# Antibody Fv mutations against a chromo shadow domain-containing protein

The target was a chromo shadow domain-containing protein from Favolaschia claudopus.

Target sequence: MSQFRDQPSWEPYVREIDAVEKNANGQLFVHLTWHTGDHERVDSATAHSKFPNLLLKYYEGNLRFRDS

Starting heavy (HC) and light (LC) chains, each numbered sequentially: VH: QVQLVQSGAEVRKPGASTKVSCKASGYTFTSFGIHWVRQAPGQGLEWMGIIYPRKGDATYAQKLQGRVTMTRDTSTSTVYMELSSLRSEDTAVYYCARYLSVSGVPMLVIGYWGQGTLVTVSS VL: QSVLTQPSSVSGTPGQRVTISCSGSSSNIGRFGANWYQQLPGTAPKLLIYGNSNRPSGVPDRFSGSKSGTSASLAISGLQSEDEADYYCAAFDSSDASTVFGGGTKLTVL

A model of the two together, with the target as the first chain:
């Protein structure tokens, strides 16, 4: 667990979101790199709570539109 | 016992390039970015950029963009800073440095410094 | 021009208390706090204060730091001749995801 865990917002400390992973059960996990250079994998609920604006920007930048 | 050990002093001519190495030990190399900071004689500290060893990407100071390249070799736990198109004003001591890590304290603070590498640019 | 503003020099006599100011902005000191480095001639900078007021092991308690808004202050009490050095404030800056430094303050012990 990083030194930033207990901060109410992680937004100032997260350098980037590297990927969003979906497991076999359909659960989403977010991979991030801290400004320190360390990596962390967190569940979607944590990401929504701790860095929602960064997460929103990430999803917006990765939108793909599908035809049926 | 984090250690950052740098390569030796260099003398270069204007227009040439210099490449300074920094070998890290005492921690997990891929878990921390390495900063480069320089200091011209009699002048203050100037941040040059940071390399992130896990993916090898870097962020450079805007004034040095286009002249500086930072790379790493994970097999030797070593980072490199290369500065091209050297000018006399690039004469400086070049430091590699790493953030301090204190459990439970949310900080982005340089706490470990290499010994410095003097690069002299003279005609 | 340095991003953080420090006086170029300060002076004091042995036993006195001196302070060194550091002025920043909301994108650096205001959000992330400040840290301070001592640099003796011919040596690498040494961390004196981190997180505004914390001293690393081995730093005497006569060195203290504080923050007010977007500014920070280093205080040295019981001034000694060996305190003659250059002092730099620094902070993380969110605008460029970088570390910013003050221009440095030369402390002279008279």
């Amino acid at each position: 667990m990083s030194q930033f865990r207990d901060q109410p917002s992680w937004e100032p400390y997260v350098r980037e979101i590297d990927a969003v992973e979906k497991n076999a059960n359909g659960q989403l996990f977010v991979h991030l790199t801290w400004h320190t250079g360390d990596h962390e994998r967190v569940d979607s609920a944590t990401a929504h709570s701790k860095f929602p604006n960064l997460l929103l920007k990430y999803y917006e930048g990765n939108l793909r539109f599908r035809d049926s | 016992q984090v250690q950052l050990v740098q390569s030796g002093a260099e003398v270069r001519k204007p227009g040439a390039s210099t490449k300074v190495s920094c070998k890290a030990s005492g921690y997990t190399f891929t878990s921390f970015g390495i900063h480069w900071v320089r200091q011209a004689p009699g002048q203050g500290l100037e941040w040059m950029g940071i390399i992130y060893p896990r993916k090898g990407d870097a962020t450079y100071a805007q004034k040095l963009q286009g002249r500086v390249t930072m790379t790493r070799d994970t097999s030797t736990s070593t980072v490199y800073m290369e500065l091209s198109s050297l000018r006399s004003e690039d004469t400086a001591v070049y430091y590699c440095a790493r953030y301090l890590s204190v459990s439970g304290v949310p900080m982005l603070v340089i706490g470990y410094w290499g010994q410095g590498t003097l690069v002299t640019v003279s005609s | 021009q340095s991003v953080l503003t420090q006086p170029s020099s300060v002076s004091g006599t042995p036993g006195q208390r001196v302070t060194i100011s550091c002025s920043g902005s909301s994108s650096n000191i205001g959000r992330f706090g400040a840290n301070w480095y001592q640099q003796l001639p011919g040596t690498a900078p040494k961390l004196l204060i981190y997180g505004n007021s914390n001293r690393p092991s081995g730093v005497p308690d006569r060195f203290s730091g504080s923050k007010s808004g977007t500014s920070a202050s280093l205080a040295i009490s019981g001034l000694q001749s060996e305190d003659e050095a250059d002092y730099y404030c620094a902070a993380f800056d969110s605008s460029d995801a970088s570390t910013v430094f003050g221009g440095g303050t030369k402390l002279t012990v008279l």

Every effect rests on the rating of a predicted interface, so structures and outcomes alike were computed, not measured.

## The heavy-chain loops and their neighbours

Trial 1 introduced HC Thr30His/Arg54Ala/Ser101Leu. HC Arg54 had formed a salt bridge with target Asp18, hydrogen-bonded to Thr33 and rested against His39, while HC Thr30 and HC Ser101 had grazed target Gly37 and Gln3. Against the starting design, the variant lost heavily on predicted affinity. No reliable pose emerged; removing the arginine's polar contacts may have contributed.

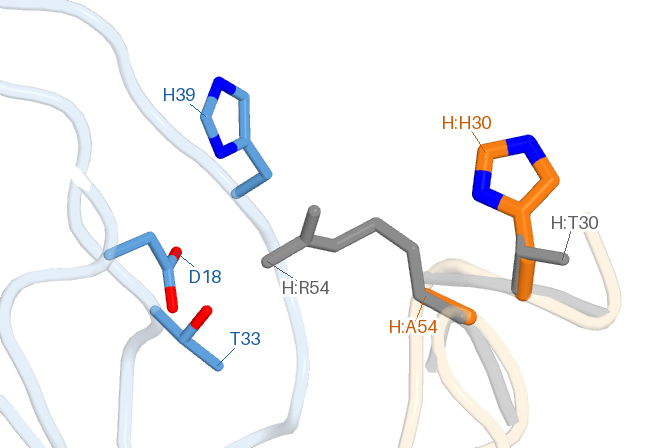
HC Arg54Ala/Thr30His on the earlier pose with target Asp18, Thr33 and His39 (old side chains gray, new orange, target blue). These views use one predicted model apiece and draw its polar contacts as dashes; only those that persist from model to model count as bonds in the text.

Trial 2 combined HC Ser101Tyr/Pro106Tyr with LC Ala97Thr. HC Pro106 had nestled against target Phe4, Gln7 and Tyr13; the serine and alanine had brushed Gln3 and His35. With these mutations applied, predicted binding fell sharply. The complex could not be modelled confidently, perhaps because two added aromatic rings crowded CDR-H3.

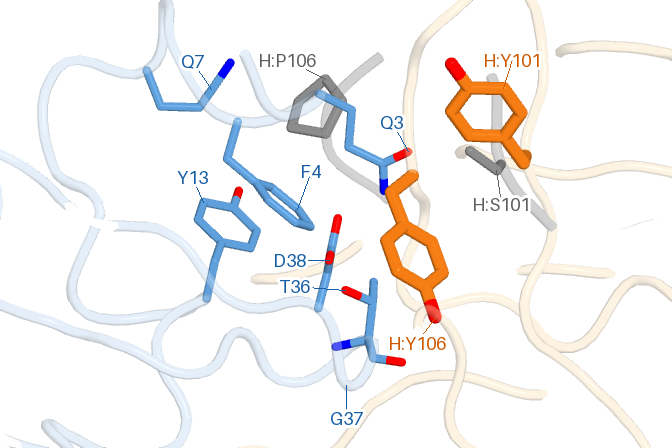
HC Pro106Tyr/Ser101Tyr on the earlier pose, near target Gln3, Phe4, Gln7 and Tyr13.

Trial 3 made HC Asp57Glu/Pro106Leu and LC Phe32Trp. Besides the proline's contacts, these touched the HC Asp57 salt bridge to target Arg15 and the packing of LC Phe32 on target Pro12 and Tyr13. Under these mutations, computed affinity moved far downward. The pose was uncertain, but all three side chains had grown, suggesting limited room.

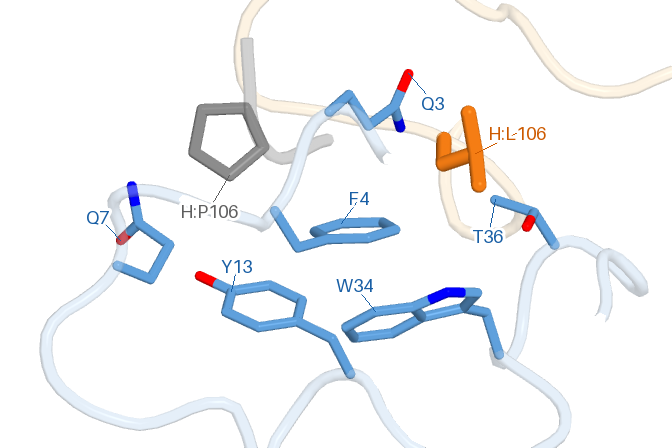
HC Pro106Leu on the earlier pose, near target Phe4, Gln7 and Tyr13.

## The target's strands and His35

Trial 4 evaluated HC Ser31Lys/Phe32Tyr/Arg54Glu. HC Ser31 had shared a backbone hydrogen bond with target Asp38, HC Phe32 had skimmed Thr36 and Gly37, and HC Arg54 had paired with Asp18. The variant was predicted to bind more weakly than the working design. It adopted a different pose, with no stable contact from any new residue. Repulsion between glutamate and target Asp18 was one possible cause.

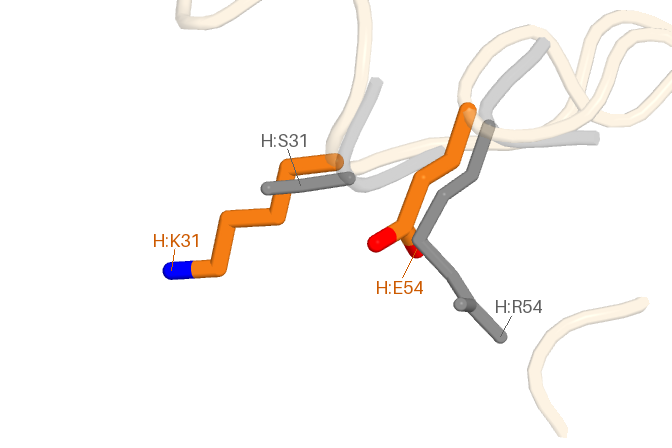
HC Arg54Glu/Ser31Lys with the old binder laid onto the new pose and no target residue near enough to draw.

Trial 5 joined HC Gly104Asn to LC Phe92Glu/Ala97Val. LC Phe92 had leaned on target His35, which LC Ala97 only grazed, and HC Gly104 had brushed target Gln3. Against the working design, the variant lost substantially on modelled affinity. No dependable pose resulted; exchanging an aromatic ring for a charge plausibly weakened the histidine packing.

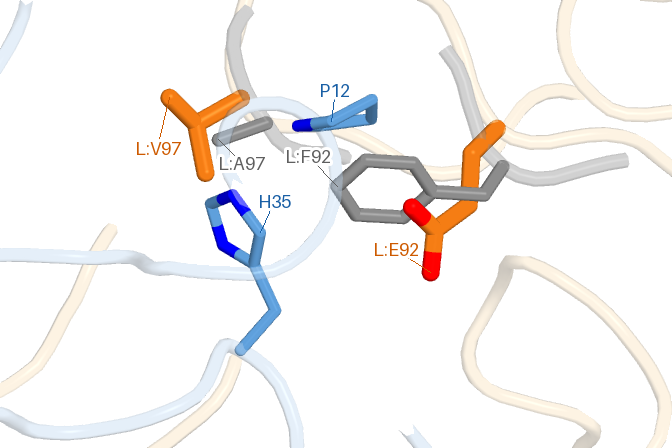
LC Phe92Glu/Ala97Val on the earlier pose, near target Pro12 and His35.

Trial 6 introduced HC Ser31Gly/Tyr52Phe/Arg54Glu. HC Tyr52 had lain against target Arg15 and Gly37, while the serine had bonded to Asp38 and the arginine to Asp18 and Thr33. With these applied, expected binding dropped steeply. The pose was unresolved, so the charge reversal could not be separated from the lost hydroxyl groups.

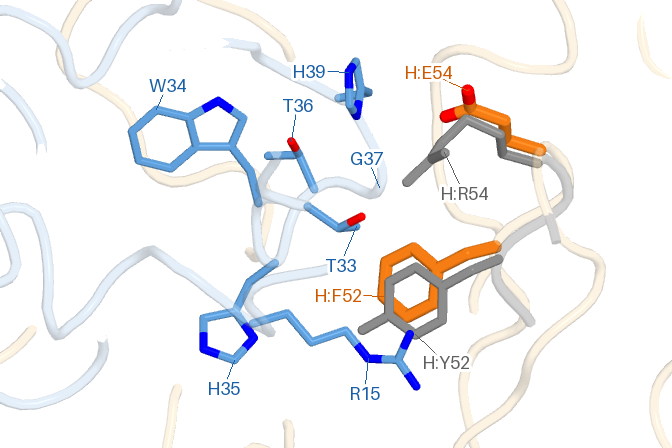
HC Tyr52Phe/Arg54Glu on the earlier pose, near target Arg15, Thr33, Gly37 and His39.

Trial 7 made HC Lys55Arg/Ala58Ser and LC Phe92Leu. HC Lys55 had bridged target Glu16 and Asp18, HC Ala58 had lacked a stable contact, and LC Phe92 had met target His35. Under these mutations, predicted affinity declined greatly, without a trustworthy pose. The positive charge survived, so side-chain shape or the missing ring may have mattered.

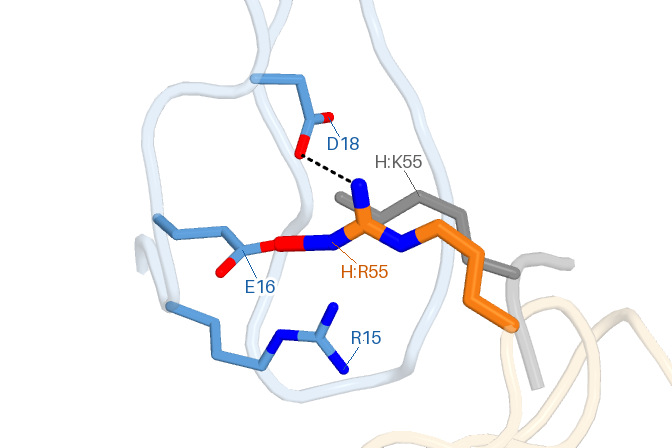
HC Lys55Arg beside target Arg15, Glu16 and Asp18.

Trial 8 evaluated HC Arg54Glu/Ala58Pro/Met107Thr. The arginine had engaged target Asp18, Thr33 and His39, the alanine nothing consistently, and the methionine's backbone Gln3. The variant was predicted to bind far more weakly than the working design. In a different pose, HC Pro58 made a backbone hydrogen bond with target Ala24 and the other two lost contact. The charge reversal may again have disfavored the original orientation.

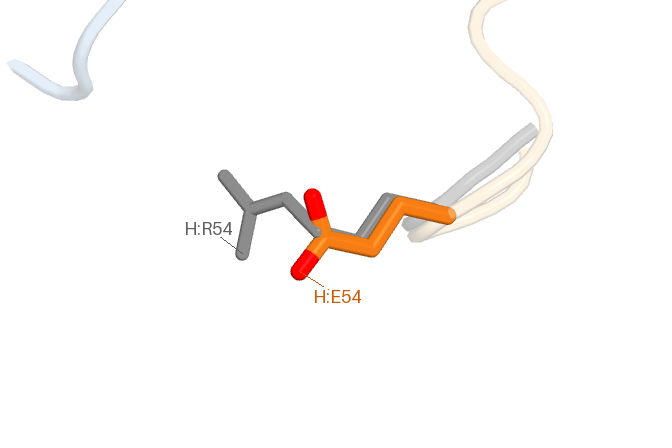
HC Arg54Glu with the old binder laid onto the new pose and no target residue within drawing range.

## Around target Thr36 and Pro12

Trial 9 combined HC Gly33Ala/Met107Glu with LC Arg31Leu. HC Gly33 and HC Met107 had made backbone hydrogen bonds to target Thr36 and Gln3, and LC Arg31 had rested on target Pro12. Against the working design, the variant won on predicted affinity, and all three mutations were carried forward.

Both backbone bonds persisted, and HC Tyr52 gained a hydrogen bond to the target His35 backbone. LC Leu31 made no lasting contact, HC Pro106 left target Tyr13, and HC Arg54 kept only its His39 packing. Alanine may have steadied the backbone facing target Thr36, although no mutation was tested alone.

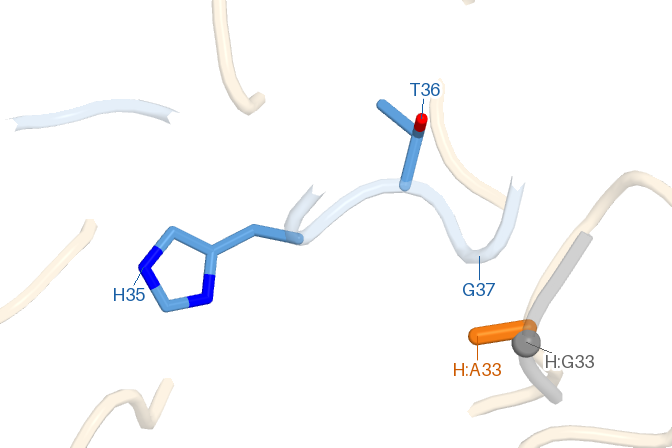
HC Gly33Ala beside target His35, Thr36 and Gly37.

Trial 10 made HC Asp57Glu/Leu108Val and LC Phe32Tyr. HC Asp57 had paired with target Arg15, HC Leu108 had packed against Phe4, Tyr13 and His35, and LC Phe32 against Pro12. With these applied, predicted binding went down markedly.

HC Glu57 kept the salt bridge and LC Tyr32 added a hydrogen bond to the target Pro12 backbone, but HC Val108 only grazed its neighbours. HC Lys55 lost target Glu16, and HC Pro106 lost Phe4. Looser hydrophobic packing probably outweighed the added bond.

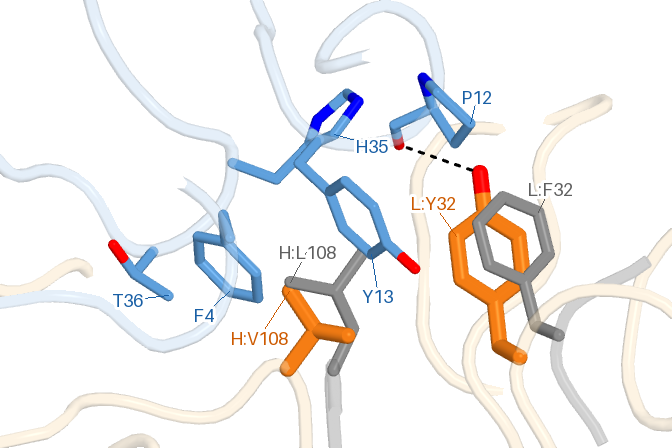
HC Leu108Val and LC Phe32Tyr with target Phe4, Pro12, Tyr13 and His35.

Trial 11 introduced HC Ala33Pro/Arg54Glu/Ser103Glu. The alanine had bonded to the target Thr36 backbone, the arginine had rested on His39, and the serine had no regular partner. Under these mutations, computed affinity moved downward.

HC Pro33, lacking an amide hydrogen, merely packed on target Thr36, and HC Ser31 lost its bond to Asp38. HC Glu54 gained a hydrogen bond to target His39, while HC Glu103 stayed unengaged. The broken backbone pairing was a likely cost.

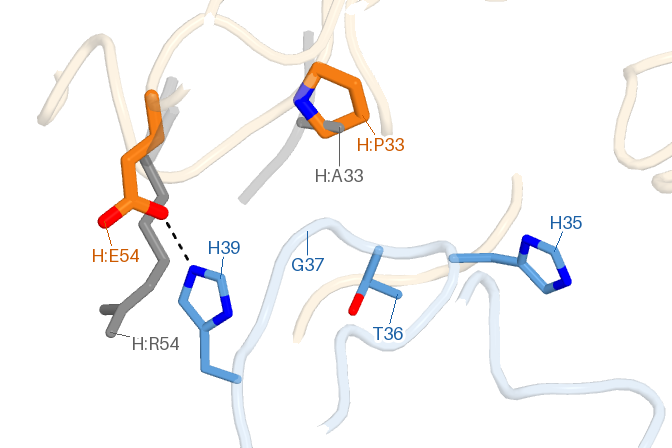
HC Ala33Pro/Arg54Glu with target His35, Thr36, Gly37 and His39.

Trial 12 evaluated HC Thr30Tyr/Tyr52Asp/Leu108Phe. The threonine had brushed target Gly37, the tyrosine had engaged Arg15, Gly37 and His35, and the leucine Phe4, Tyr13 and His35. The variant was predicted to bind much more weakly than the working design.

The pose shifted: HC Asp52 bonded to target His39, which HC Tyr30 grazed, and HC Phe108 traded target His35 for Thr36. Losing both CDR-H1 backbone bonds and the salt bridge to target Arg15 probably explained the decline.

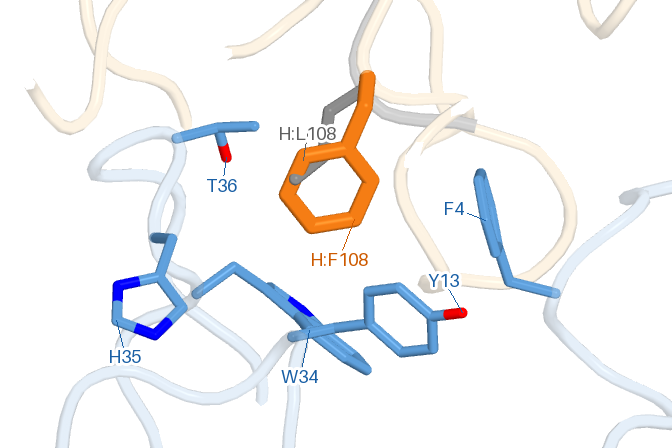
HC Leu108Phe near target Phe4, Tyr13, His35 and Thr36, with the old binder laid onto the new pose.

Trial 13 made HC Ser31Gly/Tyr52Phe/Ser101Pro. These residues had hydrogen-bonded to the target Asp38 backbone, His35 backbone and Gln3, respectively. Against the working design, the variant lost badly on predicted affinity. No credible pose was found; removing hydroxyls and altering loop flexibility could both have contributed.

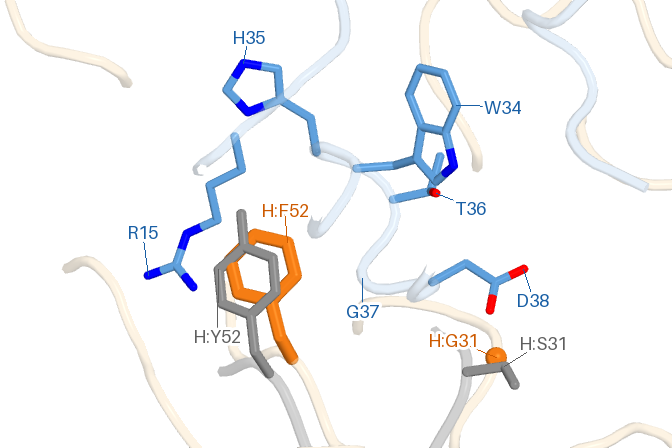
HC Tyr52Phe/Ser31Gly on the earlier pose, near target Arg15, His35, Gly37 and Asp38.

## CDR-H3 and the target's N-terminal loop

Trial 14 combined HC Pro106Gln/Glu107Leu with LC Phe92Arg. The proline had packed against target Phe4 and Gln7, the glutamate's backbone had bonded to Gln3, and the phenylalanine had met His35. With these applied, modelled binding fell a long way.

HC Gln106 moved to target Gln3 and Thr36, HC Leu107 scarcely reached Gln3, and LC Arg92 stayed on His35. Both CDR-H1 backbone bonds disappeared, suggesting that the proline had helped hold the binder in register.

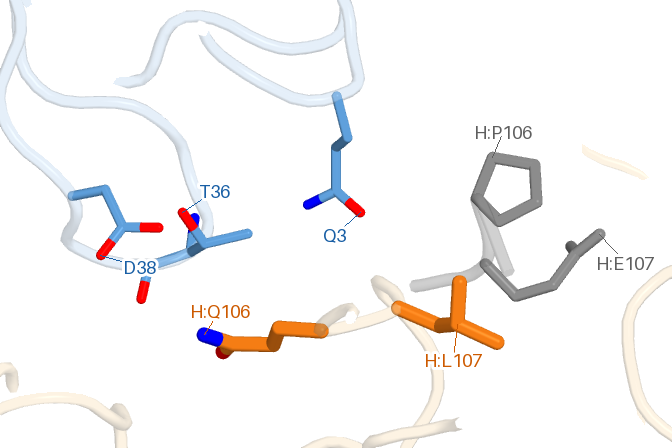
HC Pro106Gln/Glu107Leu near target Gln3, Thr36 and Asp38, with the old binder laid onto the new pose.

Trial 15 introduced HC Gly104Asn/Val105Ala/Glu107Leu. The glycine had grazed target Gln3, to which the other two had made backbone hydrogen bonds. Under these mutations, predicted affinity moved upward, and all three were retained.

HC Asn104 hydrogen-bonded to target Asp6, HC Ala105 made two backbone bonds with Gln3, and HC Leu107 kept one. HC Pro106 and LC Phe32 regained target Tyr13, although HC Leu108 left it and HC Tyr52 and HC Ser101 each lost a hydrogen bond. The loop probably fitted more closely. HC Gly104Asn and HC Glu107Leu had each appeared in a much weaker predicted variant, so their companions evidently mattered.

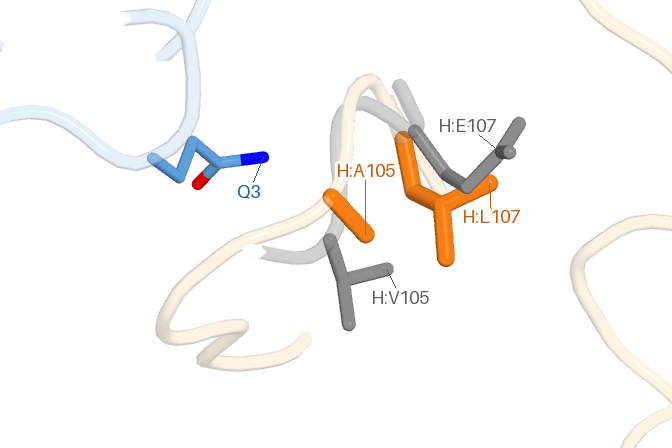
HC Val105Ala/Glu107Leu beside target Gln3.

## The interface as a whole

The best design came from trial 15 and carried HC Gly33Ala/Gly104Asn/Val105Ala/Met107Leu and LC Arg31Leu. Its interface was confidently modelled, and its predicted binding far exceeded that of the start.

Final sequences: VH: QVQLVQSGAEVRKPGASTKVSCKASGYTFTSFAIHWVRQAPGQGLEWMGIIYPRKGDATYAQKLQGRVTMTRDTSTSTVYMELSSLRSEDTAVYYCARYLSVSNAPLLVIGYWGQGTLVTVSS VL: QSVLTQPSSVSGTPGQRVTISCSGSSSNIGLFGANWYQQLPGTAPKLLIYGNSNRPSGVPDRFSGSKSGTSASLAISGLQSEDEADYYCAAFDSSDASTVFGGGTKLTVL

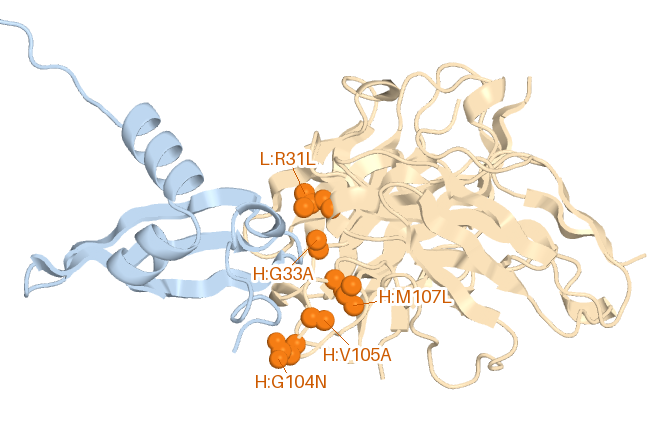
The final complex, with target pale blue, binder pale orange and mutated side chains as orange spheres.

The predictions favored backbone pairing of HC Ser31 and a small HC Ala33 with target Asp38 and Thr36. In CDR-H2, they favored aromatic HC Tyr52 against target Arg15 and Gly37, HC Arg54 on His39, positive HC Lys55 at Glu16 and Asp18, and negative HC Asp57 at Arg15. In CDR-H3, they favored polar HC Asn104 at target Asp6, backbone bonds from HC Ala105 and HC Leu107 to Gln3, and nonpolar HC Pro106 and HC Leu108 against Phe4. Aromatic LC Phe32 covered target Pro12 and Tyr13, and LC Phe92 covered His35.

The predictions disfavored variants that reversed the charge at HC 54, placed proline at HC 33, resized HC Leu108, or replaced HC Tyr52, HC Pro106 or LC Phe92. Because mutations always came in groups, each of these preferences remained an inference.